Mutating a nanobody against a Bacillaceae helix-turn-helix protein

The target was a helix-turn-helix protein from Bacillaceae, or possibly one domain of it: MKKNNHNIVDNIQSLLDSDITAYKIQQSTGINRSTIGRLKKGEIEIVKLSLENALKLNQFWEEMKMEIVNNEVIETFDVNTDNIVADGEHEYVLNKITFGDGTVKYEANLEVDGLGDVYEAKQFDTEEEARNYIKEEV

The starting binder was a nanobody of 117 residues: DVQLVESGGGVVQPGGSLRLSCVASGYNLNLDVMGWYRQAPGKEREKVAHISSTGKTLYADSAKGRFTISRDESKNTVYLQMNSLRPEDTAAYYCRAYNRRIGEYYWGQGTLVTVSS

The predicted pose of the binder on its target:
Amino acid sequence: MKKNNHNIVDNIQSLLDSDITAYKIQQSTGINRSTIGRLKKGEIEIVKLSLENALKLNQFWEEMKMEIVNNEVIETFDVNTDNIVADGEHEYVLNKITFGDGTVKYEANLEVDGLGDVYEAKQFDTEEEARNYIKEEV
Amino acid sequence: DVQLVESGGGVVQPGGSLRLSCVASGYNLNLDVMGWYRQAPGKEREKVAHISSTGKTLYADSAKGRFTISRDESKNTVYLQMNSLRPEDTAAYYCRAYNRRIGEYYWGQGTLVTVSS
């Protein structure tokens, strides 16, 4: 969905449908994990939550959406280009990034000496798109 | 939605110093690598310095030894300390930041640095 959805109920439902455990939600929000378990089972309706608890769950989900929870290096490609600002061995690294809300992106990162940090990057929805981009750059 | 605002540019004599600042603001800031670029009249924009989210720095050859990039995460600000300035450093200086969640780069409006007698 392209529309930016700020509906608290939809955010809480997304959190409940995610792989995030009731234990982790309890740690972050203070809401009893038995209550969270009942929410996941549909035994408690989201619209009947206290405003305080609804806001805590919504805030936690917004934070998780921005968090990178996994970064997998798929492959590295040697680069020989004169337009790089730094000394050292340059390589493109193809990453699979997973965010806290489960979203996956494929990122082509230009790195120096394998030391990790992104200096030039572009993200794609599919691994194939990222690979094609890297092949054109190397 | 991220906005970058540069400041600290001005006119300075050769050998002088300037400190540029770039303040990031916006909703749900999640900025990864940040950097400074410059563009002299009639030339293409070129990289000057980068700083990663973990503090690792990278400098263009023309900046090494004279310029220092740093960042203050509590203020969402990146700095460029420019020492021993030369006339060839005259350019518009632009801040750039990468938002890894959105997968996009953001640019500031630029701040002018003039090094002349």

The site centred on target residues L115 to Q123, a loop and strand where acidic D117 and E120 lie among V118, Y119 and A121. It extended to the target's E107, I68 and helical M66. Both chains are numbered sequentially, without an antibody numbering scheme. All structures and binding effects here were computed, so they are plausible guesses and not measurements. Each trial mutated the template, meaning the best nanobody so far.

Trial 1 made Y27R+S52K+R100W. Y27 in CDR1 had no lasting contact, S52 in CDR2 hydrogen-bonded to target D117, and R100 in CDR3 formed a salt bridge with target E107 while also contacting I68, N71 and Q123. The variant was a far poorer predicted binder and could not be placed reliably on the target. Losing the salt bridge is a plausible cause, though any of the mutations could have contributed.

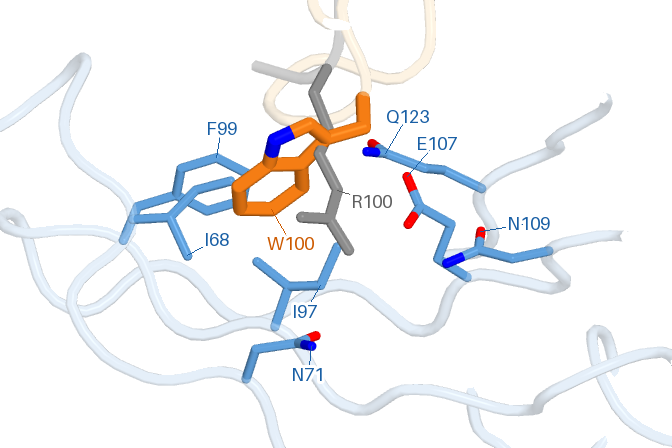
R100W laid onto the template's pose near target I68, N71, E107 and Q123, with the old side chain gray, the new one orange and target residues blue. Dashes in these pictures mark polar contacts in a single prediction; the description keeps to bonds found in a majority of the models.

Trial 2 tried Y105D in CDR3, where the tyrosine lay against target A121 and hydrogen-bonded to its backbone. The predicted effect was strongly negative, leaving no dependable model of the complex. Aspartate is probably too short to make that bond, and it brings negative charge toward target E120.

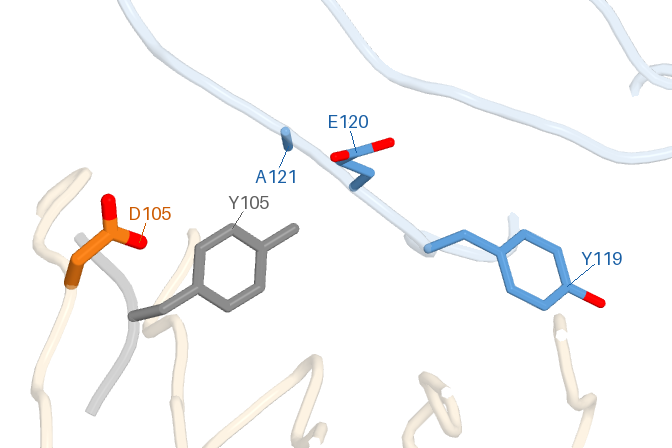
Y105D beside target Y119, E120 and A121.

In trial 3, K56M replaced a CDR2 lysine that rested on target L115 and Y119. It came out behind in the prediction. Methionine kept target L115 but exchanged Y119 for D117, and the nanobody's V33 lost touch with target V118. A positive side chain may suit this acidic neighbourhood better than a neutral one.

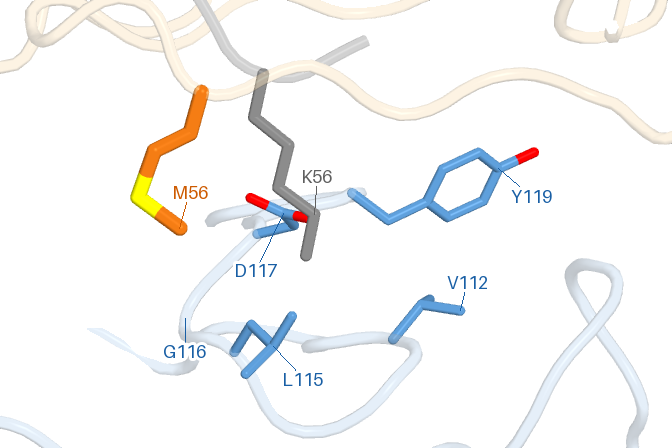
K56M near target L115, D117 and Y119.

Trial 4, Y105I, returned to the tyrosine bonded to the backbone of target A121. This was a much poorer predicted binder, with no trustworthy placement. Isoleucine's side chain cannot form hydrogen bonds, and hydrophobic bulk alone apparently did not replace the ring and its hydroxyl.

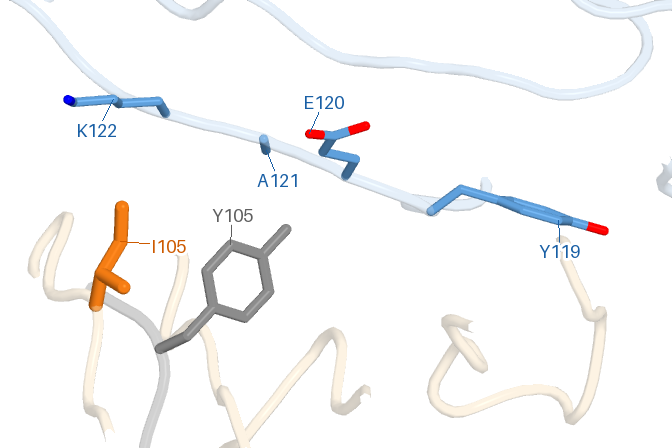
Y105I beside target E120, A121 and K122.

Trial 5 combined N28M+V33T+Y98W. In CDR1, N28 touched target M66 and V33 touched target V118; in CDR3, Y98 lay on target A121 and hydrogen-bonded to E107 and Q123. The combination came out ahead in the prediction and became the template. M28 stayed on target M66, T33 added a hydrogen bond to the backbone of target V118, and W98 traded the tyrosine's bonds for broad contact with target V118, A121, K122 and Q123. The nanobody's R101 also gained contact with target T103. Fuller coverage of the strand may have helped, but this trial could not apportion the credit.

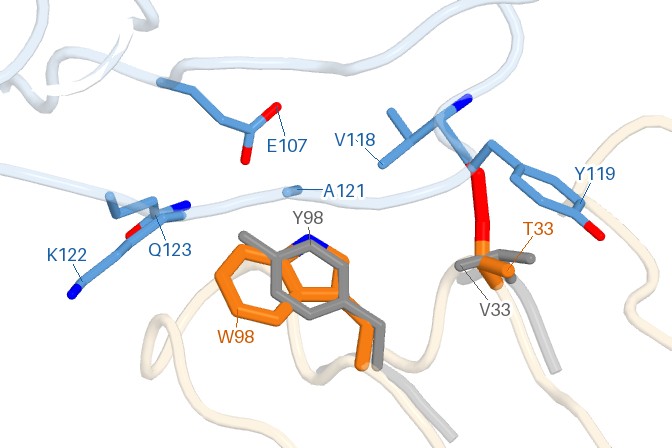
Y98W and V33T with target E107, V118, A121, K122 and Q123.

Trial 6 introduced G103N at a CDR3 glycine that only grazed target Q123. The predicted effect was large and negative, and no convincing complex emerged. So faint a contact does not explain this. The loop may need glycine's backbone freedom, or lack room for a side chain.

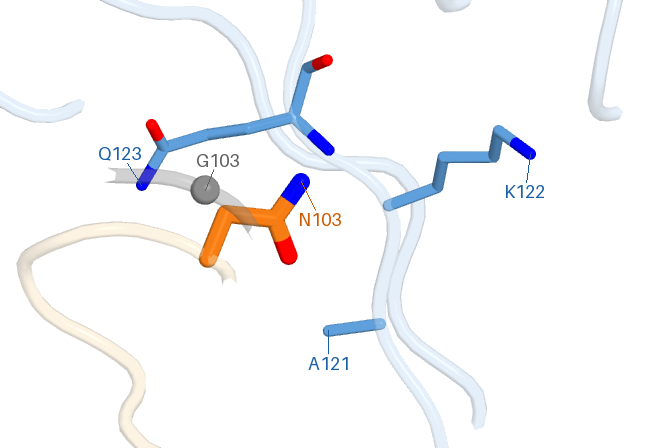
G103N near target A121, K122 and Q123.

Trial 7 made the reversion M28N, removing the methionine that lay against target M66. The result was a poorer predicted binder. N28 made no persistent contact, and the nanobody's R101 lost target K65 and F99 while its L58 lost target V112, despite new contacts from its H50 and I102. This isolated a benefit of M28 in this template, perhaps from steadying the loops around the target's helix.

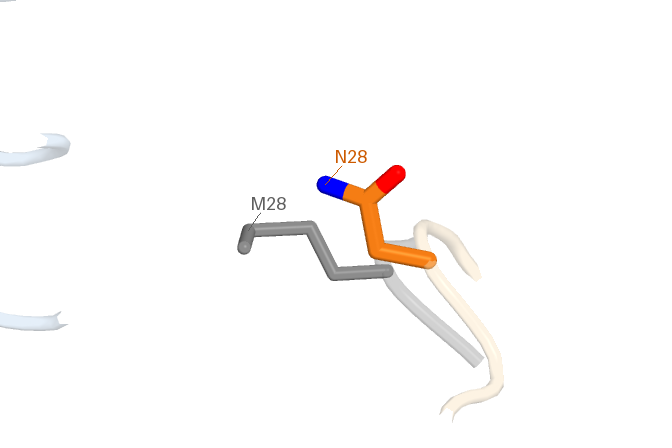
M28N with the old binder laid onto the new pose and no target residue near enough to be drawn.

In trial 8, R100L replaced the arginine that leaned on target I68, paired with E107 and bonded through its own backbone to Q123. It came out far behind in the prediction, with its position on the target unresolved. Leucine could in principle offer nonpolar contact and the same backbone bond, so the arginine's charge or reach probably mattered.

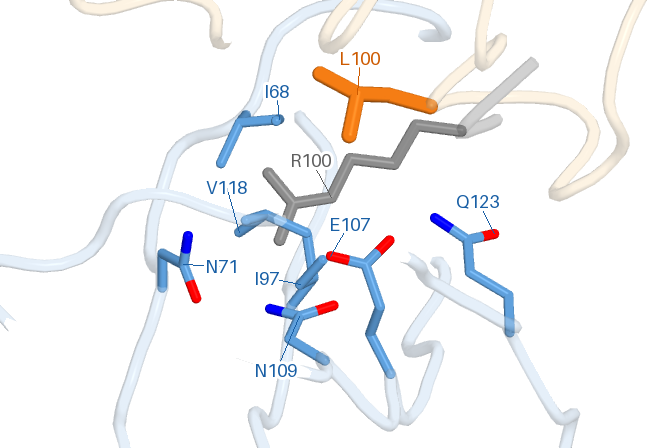
R100L among target I68, N71, E107 and Q123.

Trial 9 tested R101K in CDR3. This arginine lay across target M66, F99 and T103, formed a salt bridge with target D101, and hydrogen-bonded to target T103 and the K65 backbone. The lysine variant was a far poorer predicted binder and yielded no reliable complex. Positive charge alone seemed insufficient, perhaps because lysine lacks the flat end with which arginine can both cover a surface and bond in several directions.

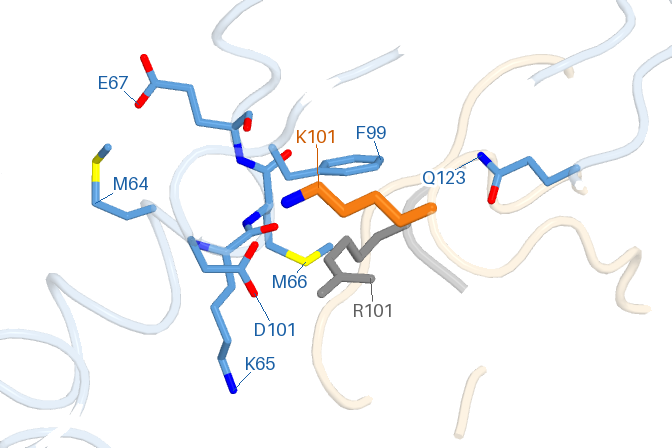
R101K laid onto the template's pose near target K65, M66, F99 and D101.

Trial 10 made T54I+G103S+Y105L. T54 in CDR2 hydrogen-bonded to target D117, G103 brushed target Q123, and Y105 bonded to the backbone of target A121. The predicted effect was strongly negative, and the binding geometry became uncertain. Two bonding hydroxyls and the glycine disappeared together, so the cause could not be assigned, although positions 103 and 105 had each been sensitive alone.

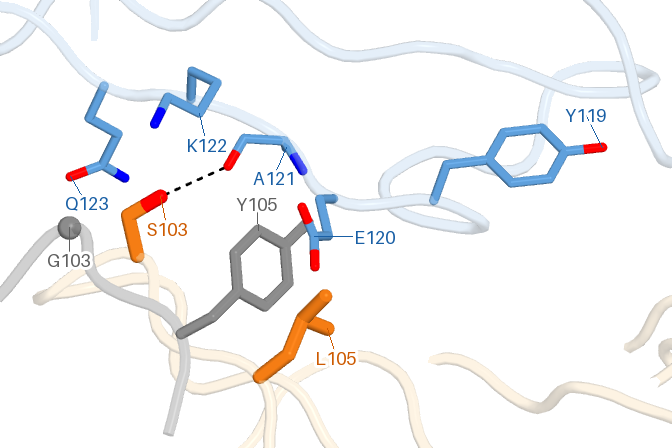
G103S and Y105L along target Y119 to Q123.

Trial 11 tried M28N+W98Y+Y105H. M28 touched target M66, W98 covered target V118 and A121 to Q123, and Y105 bonded to target A121. The variant came out behind in the prediction. N28 only skimmed target M66, Y98 recovered its bonds to target E107 and Q123, and H105 kept the bond to the target's A121 backbone. M28N might account for the decline. Because the drop was milder than with aspartate or isoleucine at 105, a ring able to donate a hydrogen bond may be what that position needs.

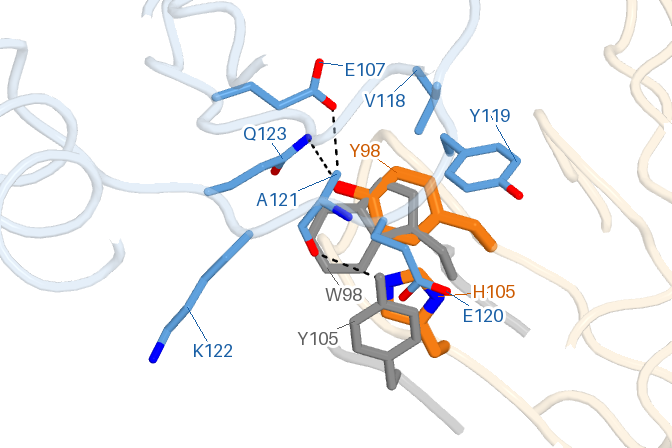
W98Y and Y105H with target E107, V118, A121 and Q123.

Trial 12 combined D32E+L58F+R101E. D32 in CDR1 scarcely reached target V118, L58 in CDR2 sat on target V112 and Y119, and R101 held its network around target D101. A much poorer predicted binder resulted, without a credible placement. Glutamate facing the target's aspartate would be expected to repel it, though the other mutations were not tested alone.

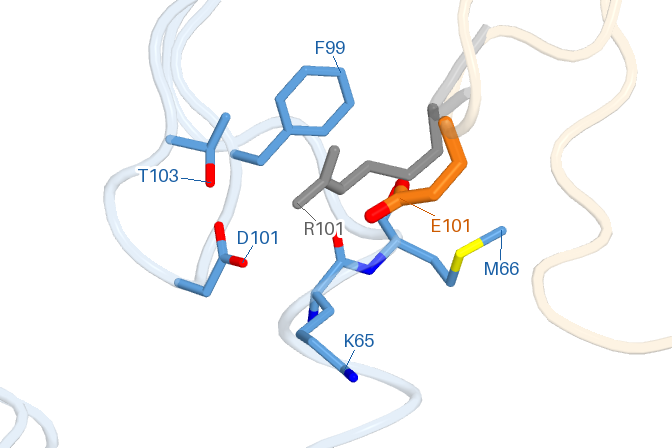
R101E laid onto the template's pose near target M66, F99, D101 and T103.

Trial 13 made N30D+D32E+R96F. N30 in CDR1 touched target M66 and bonded to its backbone, D32 grazed target V118, and R96 in CDR3 formed a salt bridge with target E120. This set came out far behind in the prediction, and no contacts could be read with confidence. Removing the salt bridge and an amide donor while adding negative charge probably suited the acidic site badly.

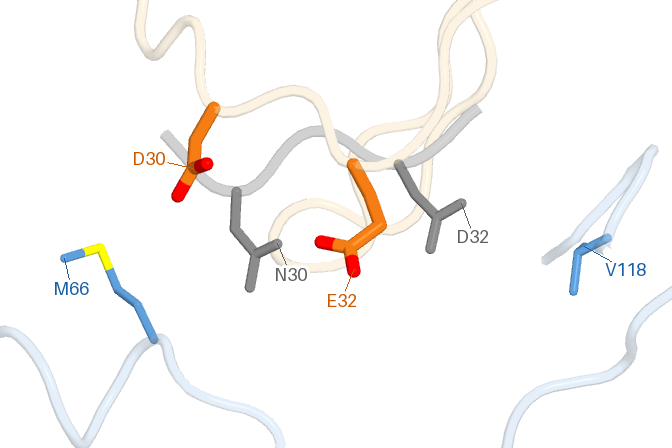
D32E and N30D near target M66 and V118.

Trial 14 tested Y27D+S52N+R101Y. Y27 lightly touched target E62, S52 bonded to target D117, and R101 engaged target K65, M66, F99, D101 and T103. The predicted effect was roughly neutral, and the template was retained. D27 had no stable partner, N52 kept the bond to target D117, and Y101 lay on target K65, M66 and F99 while hydrogen-bonding to D101. The nanobody's L29 replaced its M28 against target M66. Tyrosine's flat shape and polar tip may mimic arginine better than lysine did, although gains and losses among the mutations could have cancelled.

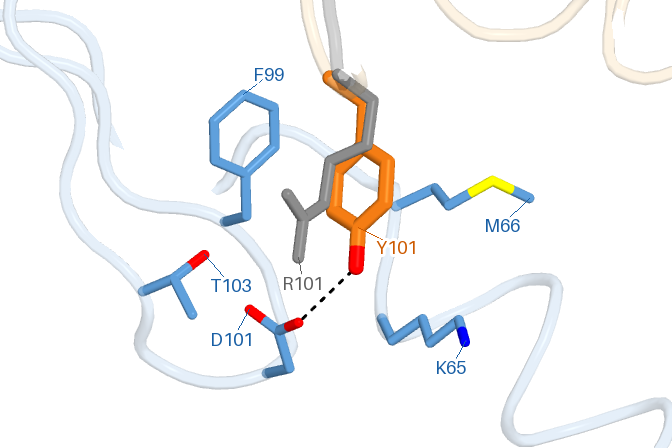
R101Y among target K65, M66, F99, D101 and T103.

Trial 15 introduced L58F+R100Y+R101F. L58 rested on target V112 and Y119, while the arginines paired with target E107 and D101. The variant was a far poorer predicted binder, with no well-defined complex. Losing both salt bridges is a likely reason, and phenylalanine at 101 also lacks the hydroxyl that tyrosine had used. The part played by L58F remained unknown.

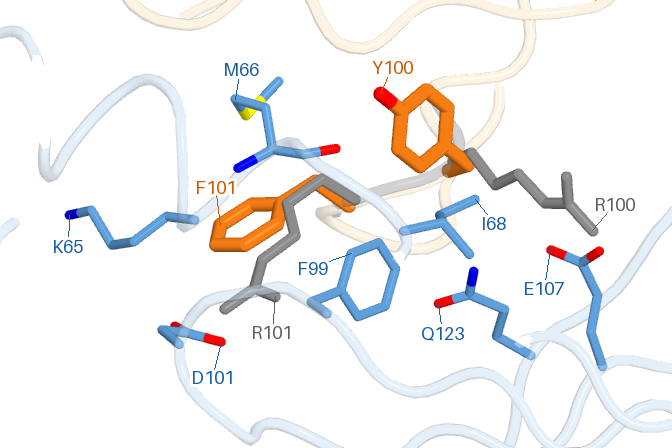
R100Y and R101F laid onto the template's pose near target M66, I68, F99, D101 and E107.

In trial 16, T33D replaced the threonine that touched target V118 and bonded to its backbone. The predicted effect was positive, and the variant became the template. D33 made only glancing contact with target V118 and Y119, while the nanobody's H50 gained contact with target L115. The aspartate's own contacts do not explain the gain; a small shift in the neighbouring CDR2 might.

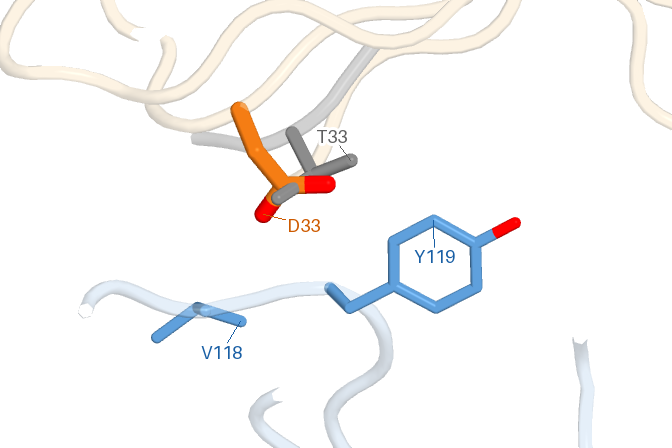
T33D beside target V118 and Y119.

Trial 17 tried W98V. In this template the tryptophan spanned target E107, A121, K122 and Q123 and hydrogen-bonded to E107. The mutant came out far behind in the prediction and could not be positioned with confidence. Valine is presumably too small for a surface that both tyrosine and tryptophan had covered, and it offers no polar group.

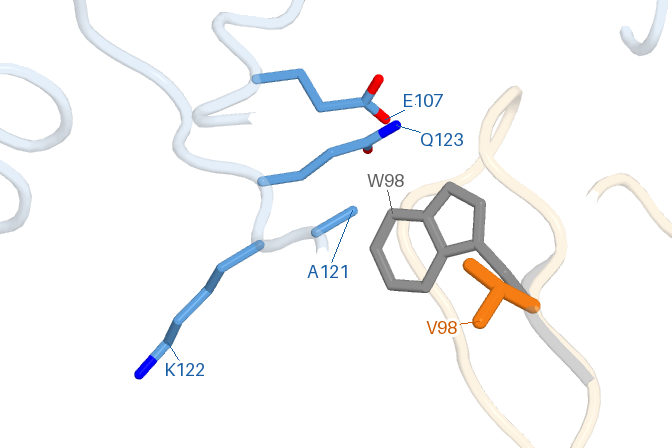
W98V laid onto the template's pose near target E107, A121, K122 and Q123.

Trial 18 made S53G at a CDR2 serine in marginal contact with target D117. It was a better predicted binder and was carried forward. G53 still only grazed target D117, and the nanobody's framework residue K47 lost its salt bridge to target E120. These contacts do not account for the improvement, though glycine may have eased the turn between the nanobody's S52 and T54.

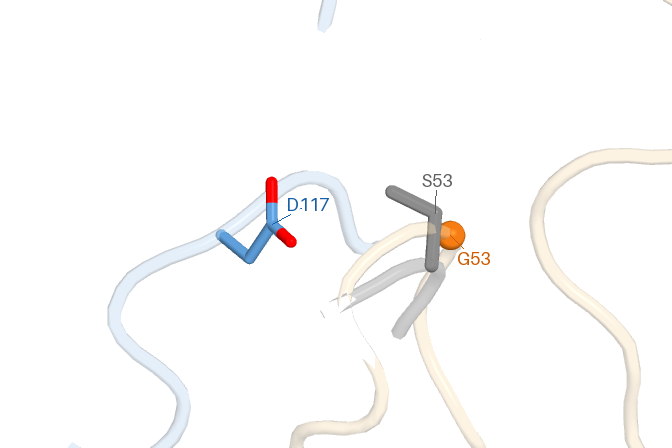
S53G beside target D117.

The best design overall carried N28M+V33D+S53G+Y98W relative to the start: DVQLVESGGGVVQPGGSLRLSCVASGYMLNLDDMGWYRQAPGKEREKVAHISGTGKTLYADSAKGRFTISRDESKNTVYLQMNSLRPEDTAAYYCRAWNRRIGEYYWGQGTLVTVSS

It was a far better predicted binder than the starting nanobody, with moderate confidence in the modelled interface. In that model its Y27 lay against target K3, H6 and E62, hydrogen-bonding to the latter two.

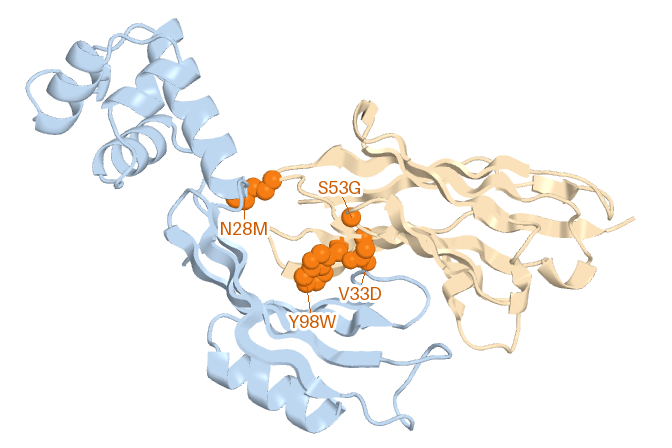
The whole final complex, with the target pale blue, the binder pale orange and the side chains that differ from the start shown as orange spheres.

For this target, the predictions favored a CDR3 that met acidic residues with long or flat side chains able to form polar bonds. The nanobody's R96, R100 and R101 paired with target E120, E107 and D101, respectively. Position 101 also covered target M66 and F99, and tyrosine was tolerated there in one combination. Position 98 suited a large aromatic residue across target A121 to Q123, and position 105 a ring that could bond to the target's A121 backbone.

Around this core, the favored design held target D117 with the small polar S52 and T54, and met target L115 and Y119 with H50, K56 and L58. Its N30 bonded to the backbone of target M66. Methionine at 28, aspartate at 33 and glycine at 53 and 103 were each preferred in a single-mutation comparison, despite making little direct contact in the final model.

The predictions argued against leucine at nanobody position 100, lysine at 101, valine at 98, aspartate or isoleucine at 105, methionine at 56 and adding a side chain at 103. Combinations that removed the positive partners of target acids mostly fared badly too. Yet the gain from D33 and the loss from K101 suggest that charge had to be judged position by position, together with shape and hydrogen bonding.